Side-chain swaps in an antibody Fv designed against a Burkholderia killing trait domain-containing protein

Target sequence, possibly a single domain of the protein: MSITNAQIQGIAAPRPLVEALEALNSSTLTADAIAQLQVSTEEKNAMLAVLNSTATRVGINSMSISLPVKSVLLAIAGV

Starting Fv: VH: QVQLVQSGAEVKKPGASVKVSCKASGYTLTDHYMHWVRQAPGQGLEWIGEFDLQYNDTNYNEKFKSKATMTVDTSTNTAYMELSSLRSEDTAVYYCASEPGLGGGELLDYWGQGTLVTVSS VL: DIQMTQSPSSLSASVGDRVTITCSASSSVNLVYWYQQKPGKAPKLLIYDISSLQSGVPSRFSGSGSGTDYTFTISSLQPEDIATYYCQQTLYYPLTFGQGTKVEIK

This is the structural model for those sequences.
Amino acid sequence: MSITNAQIQGIAAPRPLVEALEALNSSTLTADAIAQLQVSTEEKNAMLAVLNSTATRVGINSMSISLPVKSVLLAIAGV
Amino acid sequence: QVQLVQSGAEVKKPGASVKVSCKASGYTLTDHYMHWVRQAPGQGLEWIGEFDLQYNDTNYNEKFKSKATMTVDTSTNTAYMELSSLRSEDTAVYYCASEPGLGGGELLDYWGQGTLVTVSS
Amino acid sequence: DIQMTQSPSSLSASVGDRVTITCSASSSVNLVYWYQQKPGKAPKLLIYDISSLQSGVPSRFSGSGSGTDYTFTISSLQPEDIATYYCQQTLYYPLTFGQGTKVEIK
Repeated sequence: MSITNAQIQGIAAPRPLVEALEALNSSTLTADAIAQLQVSTEEKNAMLAVLNSTATRVGINSMSISLPVKSVLLAIAGV
Repeated sequence: QVQLVQSGAEVKKPGASVKVSCKASGYTLTDHYMHWVRQAPGQGLEWIGEFDLQYNDTNYNEKFKSKATMTVDTSTNTAYMELSSLRSEDTAVYYCASEPGLGGGELLDYWGQGTLVTVSS
Repeated sequence: DIQMTQSPSSLSASVGDRVTITCSASSSVNLVYWYQQKPGKAPKLLIYDISSLQSGVPSRFSGSGSGTDYTFTISSLQPEDIATYYCQQTLYYPLTFGQGTKVEIK
């Protein structure tokens, strides 16, 4: 199921992370930009996995990331 | 063992302020979200807001944005919520709640014992 | 704000009965939690992420649903299950609870 940036804007997560998720969903986030984000290492790793098309449901669900963020990442990745 | 221990019951007059504390032990608040929830006598649960120290980000339910102020003292591992301009409808039990970590599995499984704030003239 | 409407507001059932509580969201959500609250106690998380059972929670408790419609089930009601049950959506700010369902034993 796809997700819109309007839906991402409303999720229960820190605003810097929401902005990054919107950019990831719009395919405008680069690996270099992810490295510069002021977010957790686990969140960066998850975004990189989605960006690189290596994300799996099991992989994302096992990470130390909040459930709202996991839900969005899975939706963006289509897994 | 994770514990959230809240300050004791308060009785206040309309117009006053109150500050409820929530001391965490068994984990560090800087690694977690802290939520505040209230419950008026005989009523349901209402989410007031959450504070995320990792991002220094606070998100309030709009209903409570002018009523509640959430802060954390990292040196004492204690969260606080101050309620201002108290009215009788603010009479409720106030809970702090937290998850043990940003891991998969268990969320919001740790709750303080609740703090009754009574506002009466 | 996403409103969560629980049904019924109260129910009375016999030990061993199957109990079903529903929660309807005003718009689509995909993160719903269920809590048990006994009088004078803080809520206790039973079900997270729609259907995942919290550690230490008996298997008679279950959750299901999608979109706007969610269901919480106690397969065989026990005396210790007397409580008020709340659903909560946790995906969108503000986090919102249902109004609660009081469960009693006949």

The site takes in the target's Q7 to L17 stretch, the residues around E42, and a loop and helix running from N61 to V72. Binder residues carry H: or L: for the heavy or light chain, target residues have no prefix, and numbering is sequential along each chain. All structures and binding outcomes here are computed, and none is measured. Each round is compared with the reference, the best design so far, which is initially the starting Fv.

Round 1 tries H:D52N + H:Y55N, and predicted binding is reduced. In the reference's CDR-H2, H:Y55 rests against P14 and V39 and hydrogen-bonds to E43, while H:D52 only grazes P14. The variant cannot be placed reliably. Asparagine lacks tyrosine's reach and broad ring, a plausible cause, although the swaps are not tested separately.

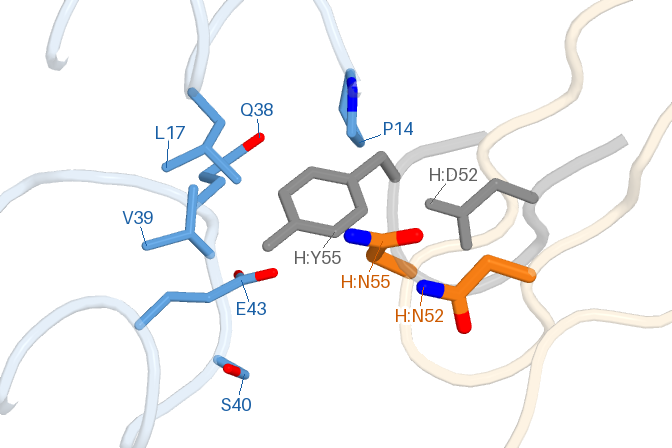
H:D52N + H:Y55N near P14, V39 and E43, with old side chains in gray, new ones in orange and target residues in blue. These views use one predicted model apiece and draw its polar contacts as dashes; the text follows the consensus of the predictions, so the two can differ.

In round 2, H:Y55L + H:L102N comes out behind in the prediction. No dependable pose emerges. Leucine keeps H:55 hydrophobic but cannot hydrogen-bond to E43. H:L102, in CDR-H3, bonds to I65 through its backbone, which asparagine could in principle do too, so the missing tyrosine is the more obvious suspect.

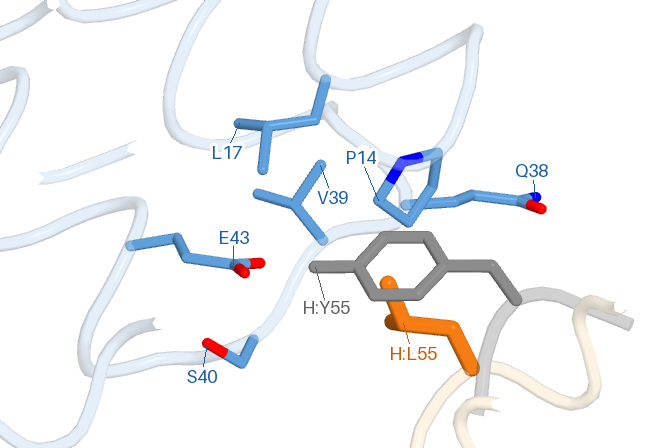
H:Y55L beside P14, V39 and E43.

Round 3 makes H:G101L + L:L91F, and predicted binding is improved. In CDR-L3, L:F91 retains leucine's packing with I11 and P68 and its backbone bond to A12, and also reaches S71 and V72. The larger ring appears to cover this mostly nonpolar patch more fully. H:L101 has no stable contact, but nearby H:L102 now meets L67 and H:G104 forms a backbone bond with S62, so either swap may contribute. Both enter the reference.

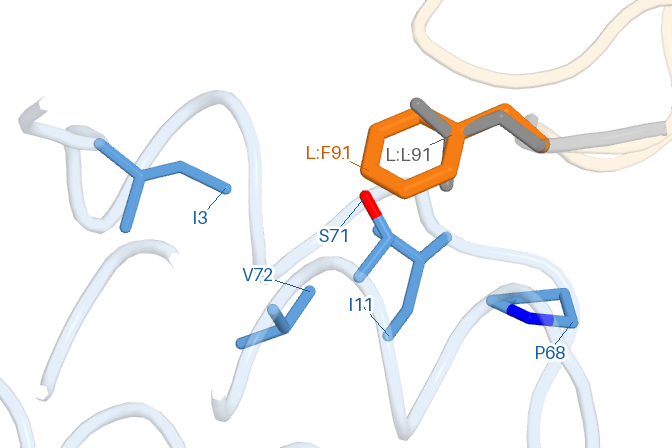
L:L91F among I11, P68, S71 and V72.

With H:G103R + L:Y93S in round 4, predicted binding is much weaker. In the reference, H:G103 merely brushes N61 to M63 and K70, whereas L:Y93 lies against A12 and A13 and makes a backbone bond with G10. Serine would give up most of that packing, and arginine could disturb CDR-H3. The variant's pose is too uncertain to distinguish these explanations.

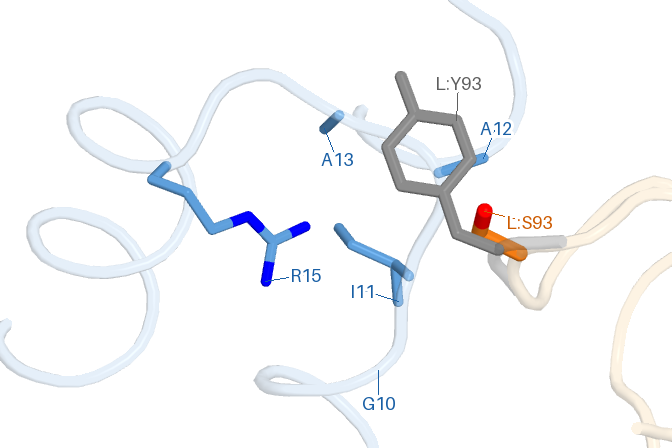
L:Y93S alongside G10, A12 and A13.

Round 5 introduces L:T90N + L:F91D, which is computed to be strongly unfavorable. L:T90 is only marginally in contact with A12 and P68, but L:F91 sits among I11, P68 and V72. Putting a charged aspartate in those nonpolar surroundings is probably costly, though there is no trustworthy pose to confirm it.

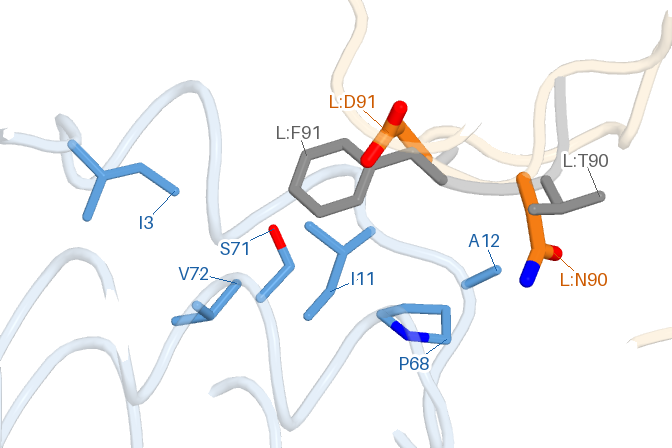
L:T90N + L:F91D near I11, A12, P68 and V72, with the variant laid onto the earlier design's pose.

The round 6 variant, H:Y55L + L:F91M, is far less likely to bind, by the model. It has no well-defined placement. Leucine cannot reproduce the hydrogen bonds of H:Y55 to E43 and the S40 backbone, and flexible methionine replaces the flat ring at L:91. Hydrophobicity alone seems insufficient at one or both positions.

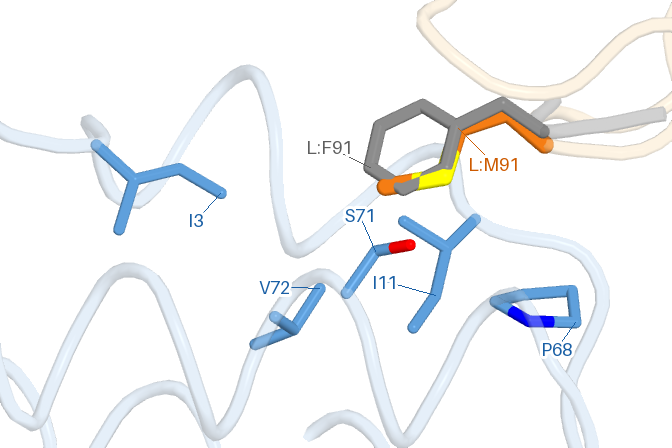
L:F91M facing I11, P68, S71 and V72.

Round 7 pairs H:D52H + L:L95K and comes out ahead in the prediction. Glancing contacts become packing contacts, H:H52 with P14 and L:K95 with A12, and H:D57 gains a hydrogen bond to the R15 backbone. Histidine offers proline a flat face, and lysine's long aliphatic stem may reach alanine better than leucine does. Their separate shares are unknown, and both are carried forward.

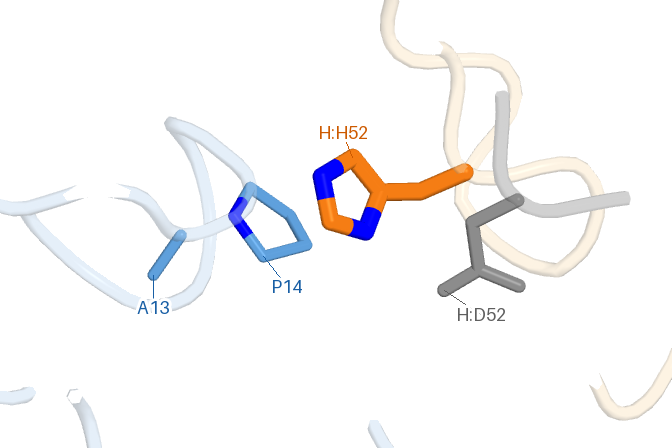
H:D52H next to A13 and P14.

In round 8, H:G103R + H:L108E leaves predicted binding essentially unchanged. Where glycine skimmed S62 to S64, H:R103 leans on L67, and neither residue at H:108 holds a contact. H:L102 trades L67 for S64, and H:D57 loses its bond to R15. Gains and losses appear to cancel, and the reference stays as it is.

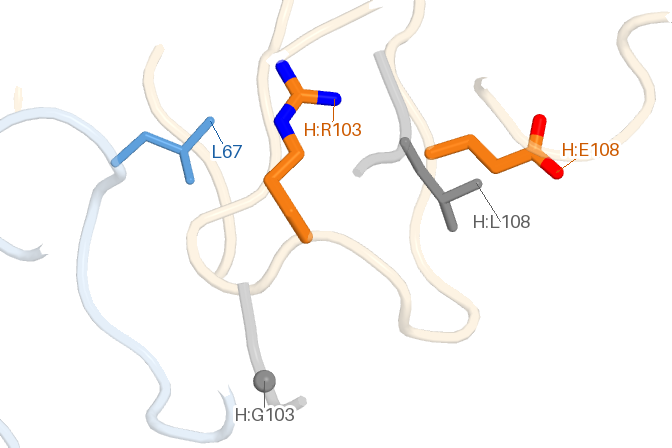
H:G103R + H:L108E with L67, the old binder laid onto the new pose.

Round 9 tests L:Y93S alone, and predicted binding is sharply reduced. The reference tyrosine spans A12, A13 and R15, and with serine the complex is no longer reliably modelled. Since the bond to G10 uses backbone atoms, the ring probably matters through packing or by holding that backbone in place. This swap could be enough to account for round 4.

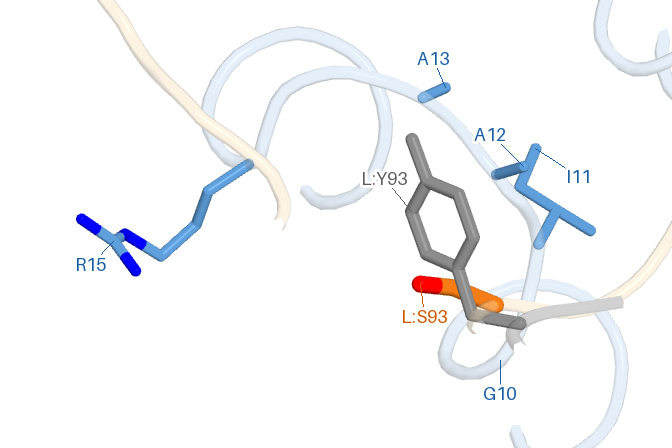
L:Y93S beside G10, A12, A13 and R15.

L:F91L + L:Y93L, in round 10, falls far behind in the prediction. No credible pose results. Leucine at L:91 supported a pose in the starting Fv, though without reaching S71 and V72. The size of the drop therefore suggests that leucine is also a poor substitute for the L:Y93 ring.

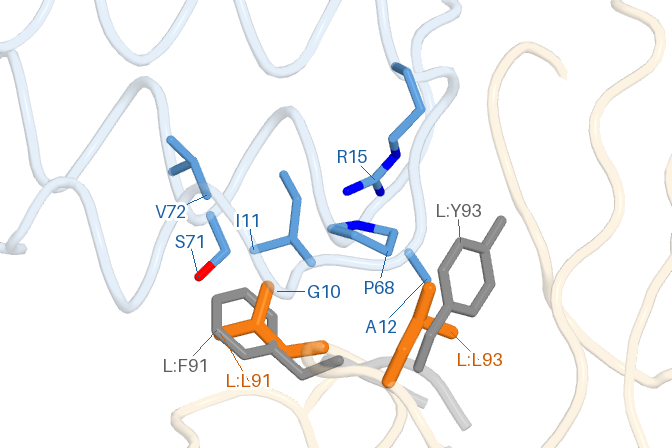
L:F91L + L:Y93L near I11, A12, R15, P68 and V72.

Round 11 makes the single swap H:P100Q, and predicted binding is stronger. Neither residue has a lasting target contact, so the effect looks indirect: removing proline's backbone constraint may let CDR-H3 settle differently. H:L101 now lies against I65 and S66, and the H:G103 backbone bonds to S64, while H:L102 leaves L67. The swap is kept.

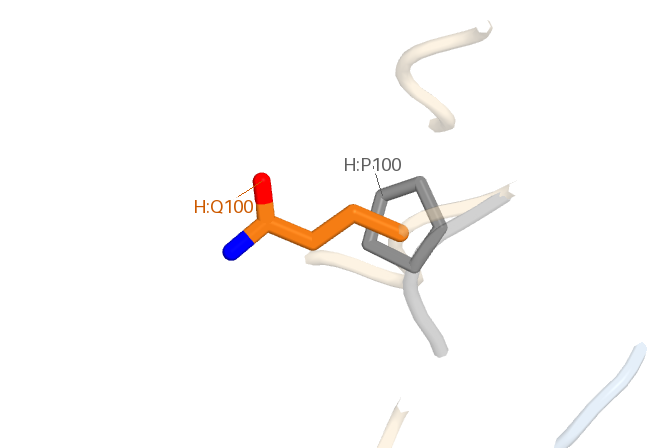
H:P100Q, with no target residue close enough to be drawn.

In round 12, H:Y33F + H:G103R is computed to be favorable. H:R103 forms a salt bridge with E42 in place of glycine's backbone bond to S64, and H:L101 extends to L67. H:33, in CDR-H1, has no consistent contact before or after. Arginine found L67 instead in round 8, so the loop with H:Q100 may aim it better, but a contribution from H:Y33F cannot be excluded. The pair joins the reference.

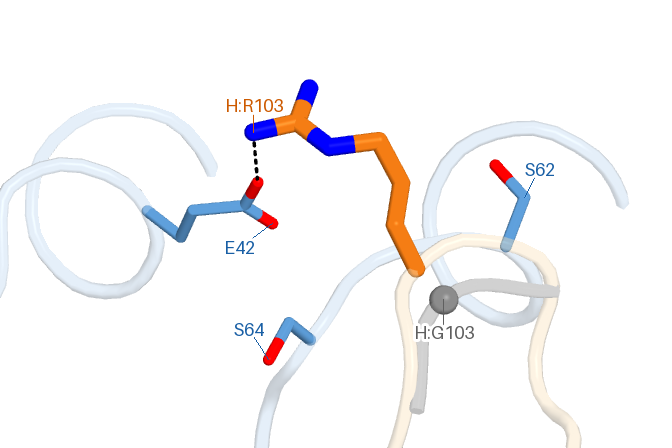
H:G103R with E42, S62 and S64.

Round 13 brings H:D57Y + H:L102M, and predicted binding is weaker. H:Y57 still contacts P14 and R15 but lacks aspartate's hydrogen bond to the R15 backbone. H:M102, like leucine, only skirts S62 to S64. H:F33 gains contact with S66, while H:L101 loses L67 and L:Y93 loses R15. The lost bond and packing plausibly outweigh the gain.

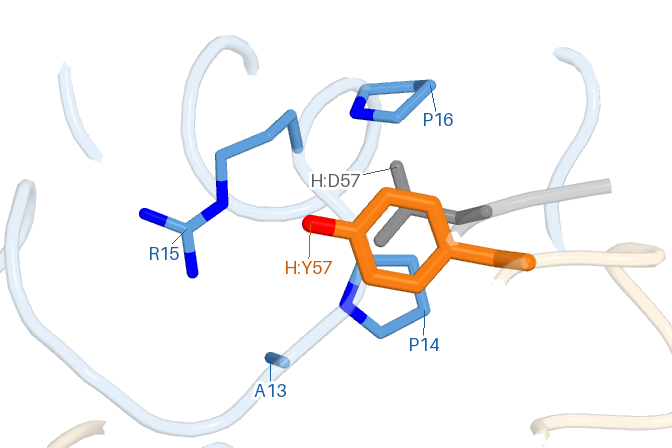
H:D57Y beside P14 and R15.

For H:H52F + L:Y92R in round 14, predicted binding is greatly reduced. H:F52 meets P14 as histidine does. L:R92 stays against G10 and bonds to the Q7 backbone, but gives up tyrosine's packing with Q7 and I11. That loss is the most visible explanation, although the swaps are not isolated.

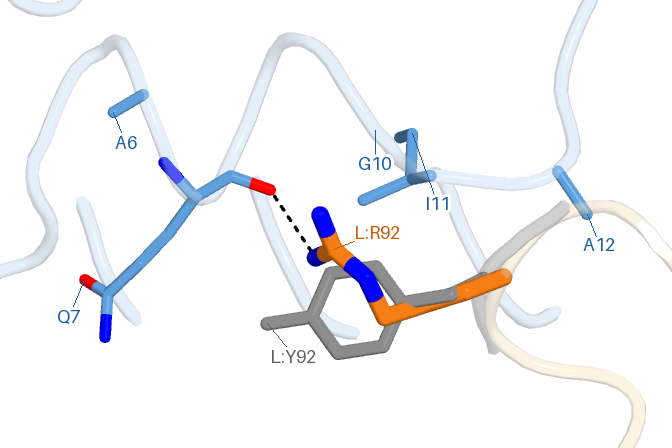
L:Y92R near Q7, G10 and I11.

The round 15 variant, H:Q54I + L:Y33K, is less likely to bind, by the model. H:54 loses only a faint contact with S40, whereas L:33, in CDR-L1, no longer engages L67. A charged lysine is probably a poorer neighbor than an aromatic ring for that leucine. Neither swap is kept.

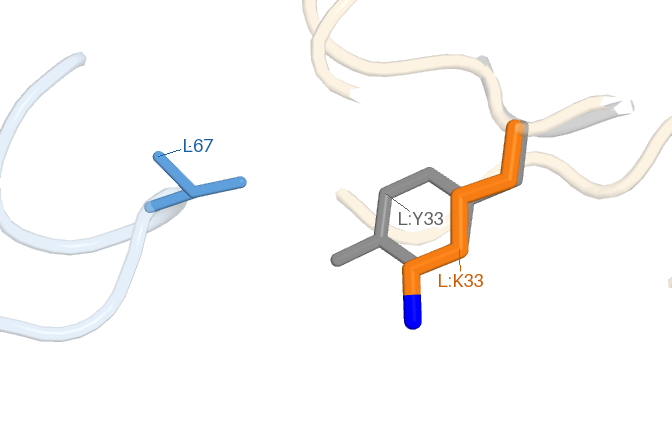
L:Y33K shown with L67.

The best design overall is that of round 12, far ahead of the starting Fv in the prediction and with a confidently modelled interface. It carries H:Y33F + H:D52H + H:P100Q + H:G101L + H:G103R + L:L91F + L:L95K.

Final Fv: VH: QVQLVQSGAEVKKPGASVKVSCKASGYTLTDHFMHWVRQAPGQGLEWIGEFHLQYNDTNYNEKFKSKATMTVDTSTNTAYMELSSLRSEDTAVYYCASEQLLRGGELLDYWGQGTLVTVSS VL: DIQMTQSPSSLSASVGDRVTITCSASSSVNLVYWYQQKPGKAPKLLIYDISSLQSGVPSRFSGSGSGTDYTFTISSLQPEDIATYYCQQTFYYPKTFGQGTKVEIK

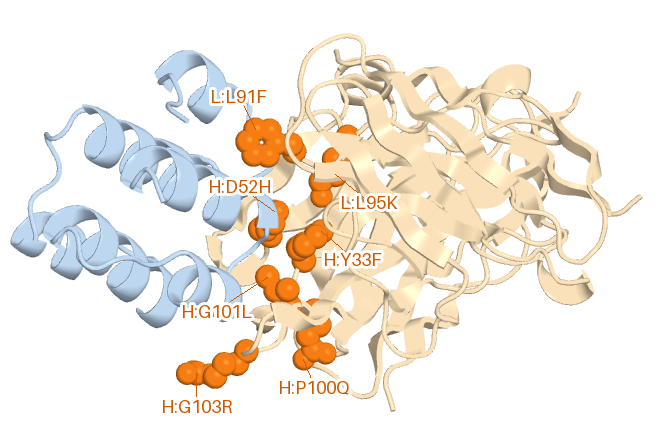
The whole final complex, with the target pale blue, the binder pale orange and side chains that differ from the start as orange spheres.

Against this target, the predictions favor an aromatic CDR-L3: L:F91 against I11, P68, S71 and V72, L:Y92 along Q7, G10 and I11, and L:Y93 over A12, A13 and R15, with backbone bonds to G10 and A12 and with L:K95 beside A12. Around P14 they favor side chains that combine packing with polarity, namely H:H52, H:Y55 bonded to E43, and H:D57 bonded to the R15 backbone. L67 is covered by the nonpolar surfaces of L:L31, L:Y33, H:L101 and H:L107. In CDR-H3 they prefer glutamine to proline at H:100, and the best design pairs H:R103 with E42.

Only L:Y93S and H:P100Q are tested alone, so the other preferences are inferred from paired swaps. Within that limit, the predictions argue against replacing the rings at H:55, L:91 and L:93 with small polar or aliphatic side chains, placing charge at L:33, L:91 or L:92, and trading the hydrogen bond of H:D57 for bulk.